Editing a minibinder against an archaeal RNA methyltransferase

The target is a SAM-dependent RNA methyltransferase from Thermosphaera aggregans, or possibly one domain of it. Its site consists of a strand that can pair with a binder strand, together with neighboring loops and helices.

Target sequence: MPTKPVIVIEHLEPEISPWLLLEYRHCSKIYGKDFLFIANLPTKYHKLLGKYANVFEKSVKDLISENMLEKEATIILDPKSSVKLDFNTLSSAKYVIVGGILGEHPPKGRTYELITKELKGVKSFNIGDGQFSIDGTVYYINYLLNNKTDEGLSFIDGVTIEYFEPVYFSVNLPFRYPLENGEPVIAPGLKYYLQYRRLPEEVWREINDP

The starting design is a minibinder of 78 residues: MKSGSNGKIKLTVNLEFGHIVIRFERETKNGTEIYEIDDSNKEKLRKLLKKFIDKYLDDDDEELKERYEFILELLDFF

Co-folded model of the target and the binder:
């Protein structure tokens, strides 16, 4: 059995918010820590995110130019690509680059401008006509690997999360989310964070575990 | 639409399609007043929300103030 590709997240947010931490943590739970890289990560976050991934200060551009990522076996997911990712392409890759971009609109074009444009000779692919969250993208990759097709994967464009106490508050997350048993696949703890401005207790224990 | 511990005031934040919608509803004797701001300018939205908090929330309502402060923080994500 061939090993699966390593997913390489190019970190592009200025800081690690609880939101981003929960999405990166979810990526690790979906795909496995040993198969998840986070590149372009400031060293001050290496202890924190090293619990969930292999972490690198260098960008994916630098990792490729230094031959730490084999260029010919590396692909990038980019919504601007006209070629849809399929199982044969994915299963043949050693590395899959995913943009670590959270919460900015319009989201289209940032992967190209910040990553793809600088990676000459790396083939790019889309994963459909909607934009998943970071962890939703990892879920999609994992689904495609495990099922050899995305034909059984359902999704929803936009998720509204409602809170009723202490006041009514709703957030519409405008991304595409995979559905699992009819429910949107959202990073565990994100609904709690949006309610309480805090990480769930189990996540707190994880990040403080020696 | 439902209201929290302050049933006269409801805030909805919609983070969608490159813009932010903040909708404030206030019940009056003549019906519900609705103010809706749909804007991509985060600093303008932050200032307007702060003015609203200052005008309509008492200093004693710590839980509501914490919720609105968090909504101000969430604007940084969108």

All structures and binding outcomes here come from computation, and none from measurement.

At the start, the binder's first strand lies along target Tyr168, Phe169 and Ser170. Its second helix runs from target Pro166, past Tyr193, Leu194 and Arg197, to Trp19. Each variant is made from the working design, meaning the best so far, and is compared with it.

1. What happens when Leu11Met in the first strand is combined with Phe78Ser at the binder's end? Predicted binding is greatly reduced, and neither edit is kept. Leu11 only grazes the target, while Phe78 rests against target Trp19 and Gly103. The variant cannot be placed reliably. Trading an aromatic ring for a small polar group is a plausible cause, but the edits are not separated here.

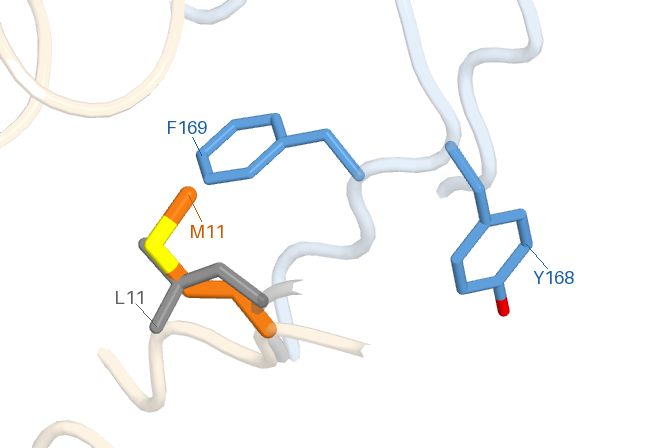
Leu11Met near target Tyr168 and Phe169, with the old side chain in gray, the new one in orange and target residues in blue. Each close-up shows one of several predicted models, with close polar atoms joined by dashes; the text goes by what most predictions agree on, which may be fewer bonds.

2. How does Asp61Asn, in a binder loop, compare? It scores about level with the working design, so Asp61 stays. Neither residue touches the target consistently, which may be why removing the charge matters little. Contacts appear elsewhere, including binder Phe17 with target His105, without a clear benefit.

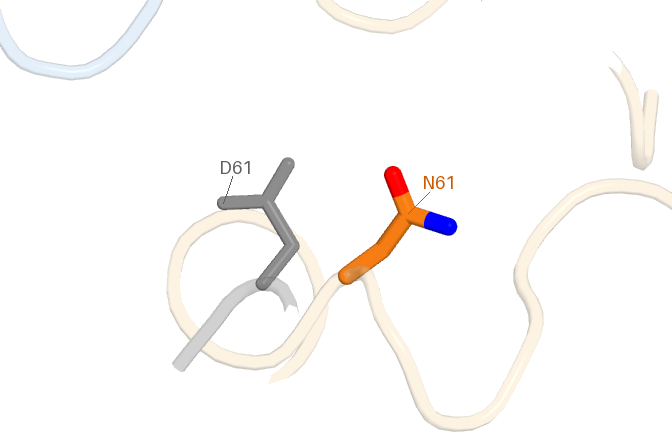
Asp61Asn, with no target residue near enough to be drawn.

3. What does Ile71Val do in the second helix? Predicted binding is improved, and this becomes the working design. Both side chains lie against target Phe169, but valine is one carbon smaller. Elsewhere, binder Arg67 now meets target Val167, binder Glu73 hydrogen-bonds to target Tyr193, and binder Phe78 reaches target Phe175. The smaller residue may let the helix settle more closely.

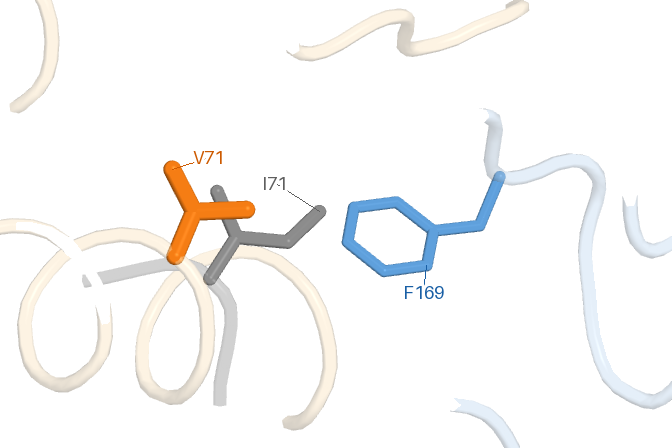
Ile71Val beside target Phe169.

4. How does the design fare with Glu73Asp in the same helix? It scores far below the working design, and Glu73 is retained. The glutamate forms a hydrogen bond with target Tyr193 and a salt bridge with target Arg197, whereas the variant has no dependable bound arrangement. Aspartate carries the same charge on a shorter chain, which suggests that reach matters here.

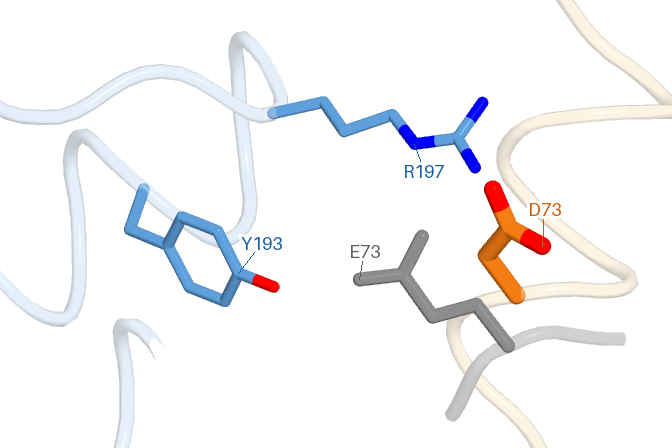
Glu73Asp with target Tyr193 and Arg197, the variant overlaid on the earlier design's pose.

5. What follows from Val71Tyr? Predicted binding is reduced, so Val71 remains. Valine sits against target Phe169, but with tyrosine the binder's placement becomes uncertain. Since valine outscores both isoleucine and tyrosine, this position probably has room for only a small side chain.

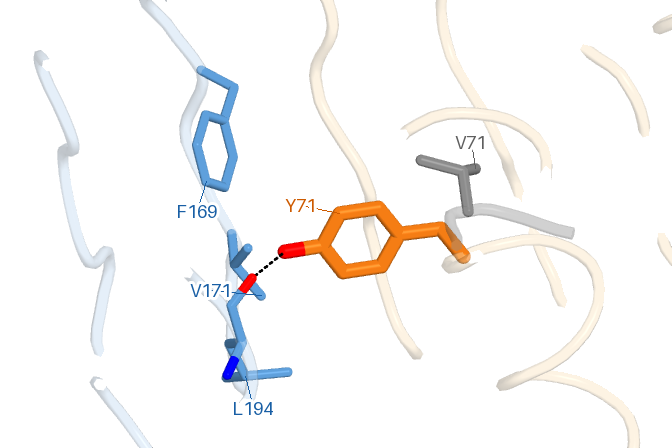
Val71Tyr among target Phe169, Val171 and Leu194.

6. Where does Asn14His, in the first strand, score? It falls below the working design and is dropped. Both asparagine and histidine lie against target Asn172, so the contacts do not explain the preference for the amide over the ring.

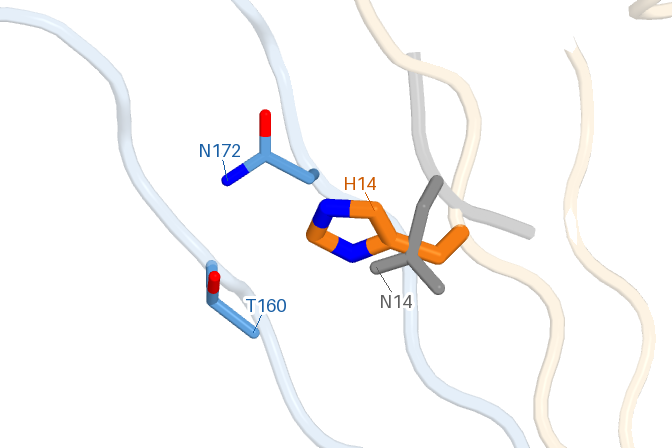
Asn14His near target Thr160 and Asn172.

7. What is the effect of Thr12Gly in that strand? The edit reduces predicted binding and is not carried forward. Threonine touches target Ser170, while glycine makes no lasting contact, and binder Phe78 also loses target Phe175. Glycine is flexible and forms strands poorly, so it may loosen the segment that pairs with the target.

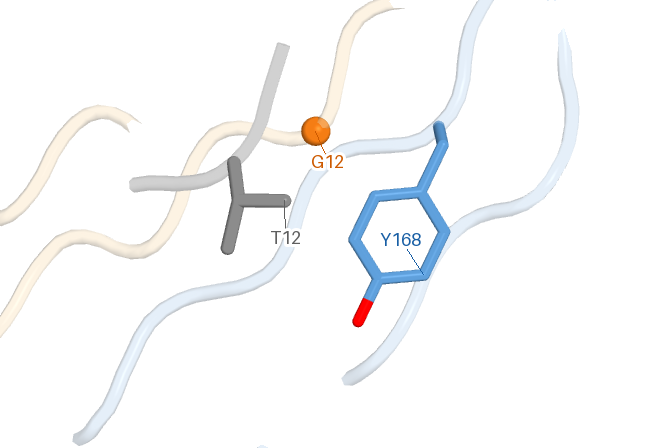
Thr12Gly near target Tyr168, the old binder overlaid on the new pose.

8. How does Phe78Val, at the binder's last residue, turn out? This variant scores below the working design, which keeps Phe78. The ring lies against target Trp19 and Phe175, and with valine no trustworthy placement emerges. Valine is also nonpolar, so this aromatic patch seems to need size or a flat ring as well. That reading fits the earlier variant containing Phe78Ser.

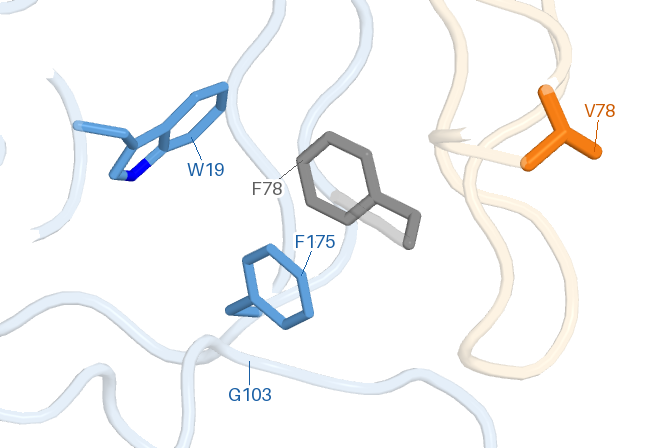
Phe78Val with target Trp19, Gly103 and Phe175, the variant overlaid on the earlier design's pose.

9. What comes of Phe77Ile, at the end of the second helix? Predicted binding is improved, and Ile77 joins the working design. Phenylalanine touches target Ser17, Trp19 and Tyr193, whereas isoleucine keeps only Ser17. Meanwhile binder Leu15 gains target Trp19 and Val171, and binder Phe70 gains target Phe169, although binder Leu74 loses target Leu194. Removing the bulky ring may let other residues fit better, outweighing the local loss.

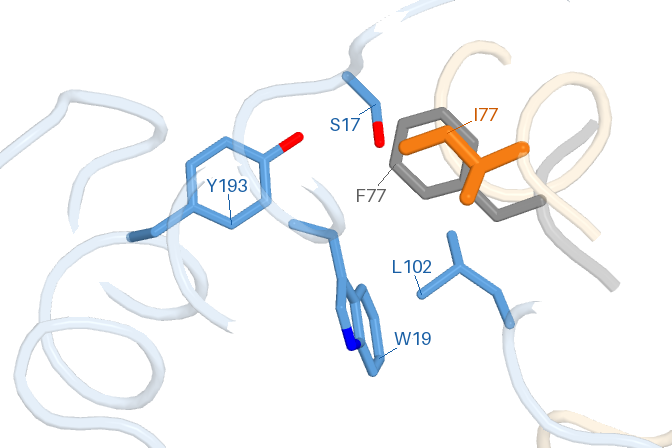
Phe77Ile with target Ser17, Trp19, Leu102 and Tyr193.

10. How does Arg67Tyr, in the second helix, affect the prediction? The variant scores below the working design and is set aside. Arginine lies along target Val167 and Phe169 and hydrogen-bonds to the backbone of Leu194 and Gln195. Tyrosine keeps the nonpolar contacts and touches target Arg197, but those hydrogen bonds vanish, as does the salt bridge from binder Glu73 to Arg197. These polar losses probably outweigh gains elsewhere, such as a backbone bond between binder Leu11 and target Tyr168.

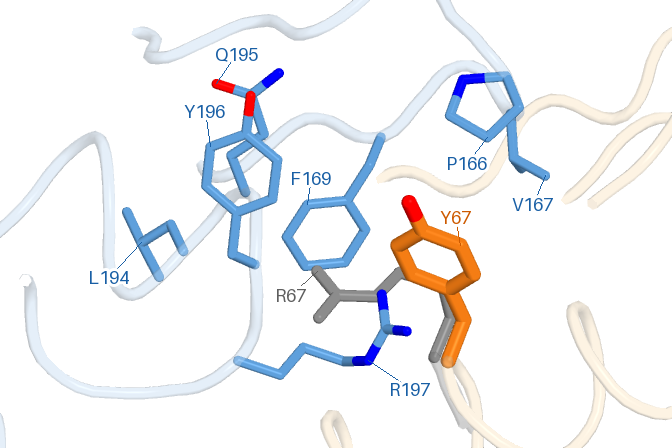
Arg67Tyr with target residues including Val167, Phe169, Leu194, Gln195 and Arg197.

11. What do Lys10Arg in the strand and Glu63Arg in the helix do together? They reduce predicted binding, and the working design stands. Position 10 still touches target Tyr168, and position 63 still touches target Pro166. The binder's strand gains contacts, while its Arg67 loses target Val167. Reversing the charge one turn from Arg67 might disturb that residue, though neither edit is tested alone.

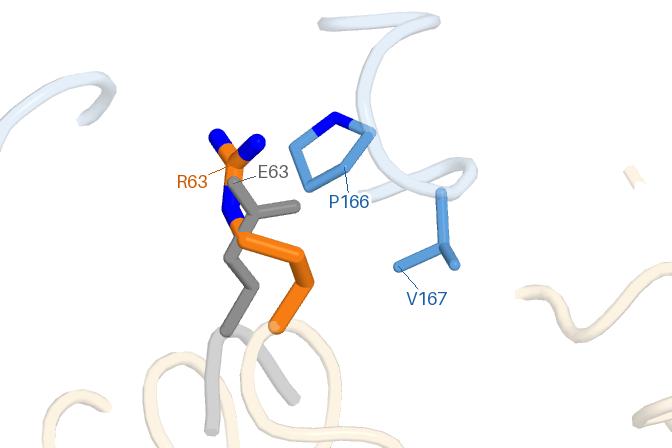
Glu63Arg near target Pro166 and Val167.

12. What results from pairing Ile9Leu, in the first strand, with Arg67Tyr? Predicted binding is reduced, and both edits are discarded. Either residue at position 9 only brushes the target. Tyr67 this time hydrogen-bonds to target Arg197 and the Gln195 backbone, but lacks arginine's bond to Leu194. Binder Glu73 again loses its salt bridge, suggesting that tyrosine interferes with it near Arg197.

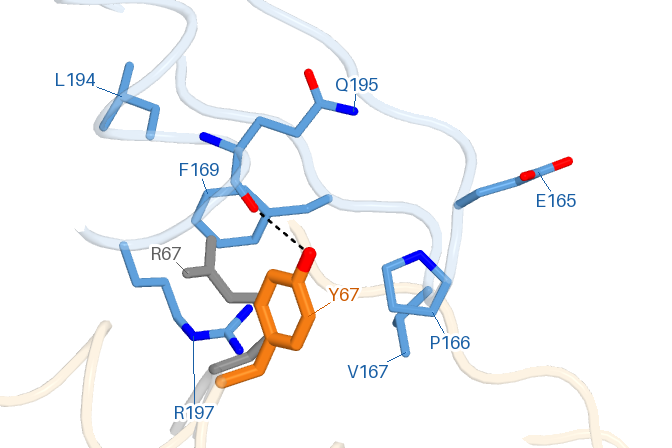
Arg67Tyr with target residues including Pro166, Phe169, Leu194, Gln195 and Arg197.

13. How does Val13Ile, in the paired strand, compare? It scores below the working design, so Val13 stays. Both residues touch target Phe169 and form backbone hydrogen bonds with Ser170 and Asn172. Isoleucine adds target Val171, but binder Phe70 loses its contact with Phe169. The extra carbon may crowd the place where strand and helix meet around that ring.

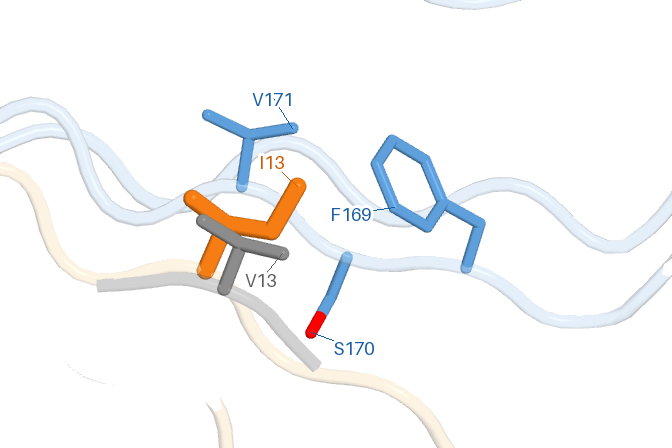
Val13Ile beside target Phe169, Ser170 and Val171.

14. What does Glu69Tyr do in the second helix? Predicted binding is reduced, leaving Glu69 in place. Glutamate forms a salt bridge with target Arg197, which tyrosine hardly reaches, and binder Arg67 also loses target Val167. The missing negative charge beside Arg197 is the likeliest explanation.

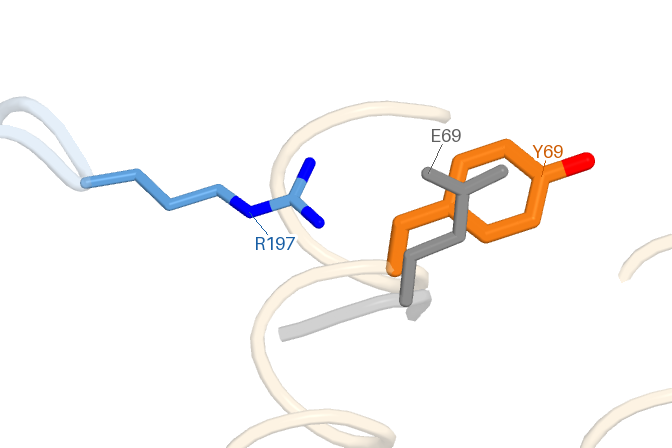
Glu69Tyr beside target Arg197.

15. How do the strand edits Lys10Arg and Leu11Ile fare together? The variant scores above the working design and replaces it. Arg10 lies against target Tyr168, as lysine does. Ile11 keeps leucine's contact with target Phe169 and its backbone bond to Ser170, and adds a backbone bond to Tyr168. Isoleucine branches at its beta carbon, next to the backbone, which favors strands and may steady the pairing. However, the added bond also appears in lower-scoring variants, and neither edit can be credited alone.

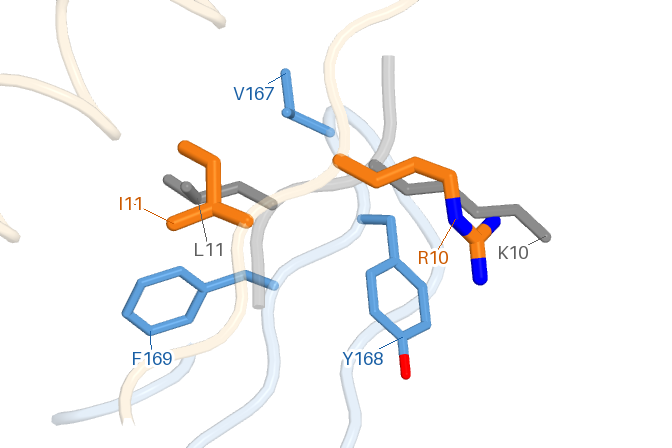
Leu11Ile and Lys10Arg with target Val167, Tyr168 and Phe169.

16. What happens with Ile9Leu by itself? It reduces predicted binding, and Ile9 is retained. Both residues merely skim target Val167 and Tyr168, so the local contacts offer no explanation. Farther away, binder Arg67 loses Val167, which may reflect a small shift in fit.

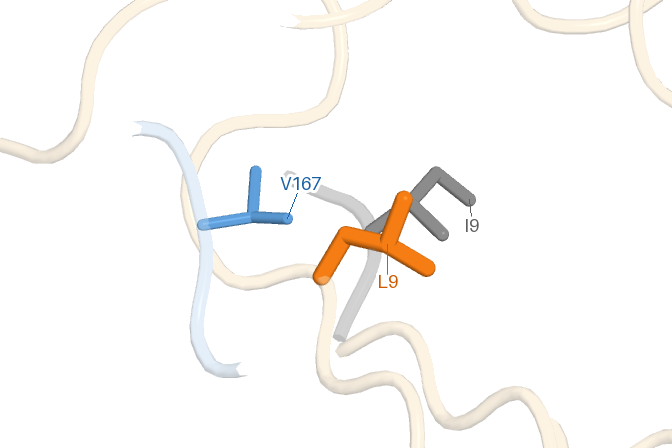
Ile9Leu near target Val167.

17. Where does Thr12Ile score? It comes out above the working design and is carried forward. Threonine at this stage makes only glancing contact with target Tyr168 and Ser170, whereas isoleucine rests against Tyr168. It keeps threonine's beta branch and offers the ring more nonpolar surface. Together with the glycine result, this suggests that the position rewards a strand-forming side chain that can reach the target.

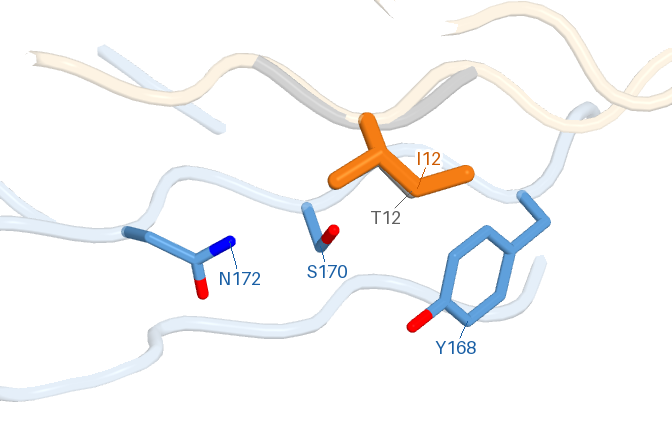
Thr12Ile with target Tyr168, Ser170 and Asn172.

18. What is the outcome of Ile9Leu combined with Phe70Met in the second helix? Predicted binding is essentially unchanged, and neither edit is adopted. Methionine touches the same target residues as phenylalanine: Phe169, Tyr193, Leu194 and Arg197. Where Ile9 only skims the target, Leu9 now meets Val167 and forms a backbone bond with Tyr168. Binder Arg67 trades target Val167 for a bond to the Glu165 backbone. A flexible nonpolar chain seems able to stand in for the ring here, though the edits may have offsetting effects.

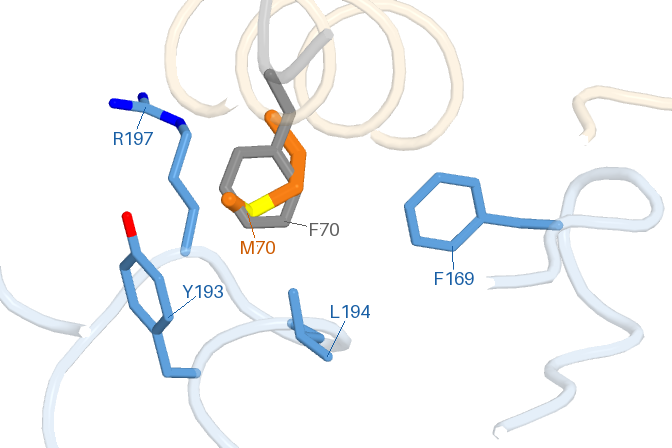
Phe70Met among target Phe169, Tyr193, Leu194 and Arg197.

The best design overall is variant 17, which carries Lys10Arg, Leu11Ile, Thr12Ile, Ile71Val and Phe77Ile. It scores far above the starting design, and its interface is predicted with confidence.

Final sequence: MKSGSNGKIRIIVNLEFGHIVIRFERETKNGTEIYEIDDSNKEKLRKLLKKFIDKYLDDDDEELKERYEFVLELLDIF

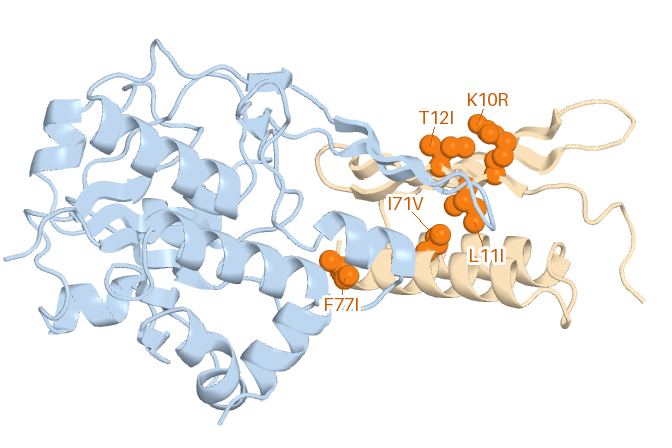
The whole final complex, with the target in pale blue, the binder in pale orange and side chains that differ from the start as orange spheres.

The predictions favor a binder that pairs a strand with target residues 168 to 172, through the backbone of binder Ile11, Val13 and Leu15. Beta-branched side chains suit much of this strand: isoleucine at 9 and 12, valine at 13, and isoleucine at 11, which is tested only alongside Arg10. Binder Arg10 and Ile12 cover target Tyr168, and asparagine is preferred to histidine at 14.

On the helix, the predictions favor nonpolar packing bordered by long charged side chains. Around target Phe169, that means a small valine at binder position 71 and a large nonpolar residue at 70. Binder Arg67 reaches the backbone of target Leu194 and Gln195. Binder Glu66, Glu69 and Glu73 form salt bridges with target Arg197, and Glu73 also bonds to target Tyr193. Target Trp19 is covered by binder Leu15, Leu74 and an aromatic Phe78, with isoleucine preferred to phenylalanine at 77.

The changes to avoid, by these predictions, are added bulk at binder positions 13 and 71, glycine at 12, tyrosine at 67 or 69, a shorter acid at 73, and a small side chain at 78.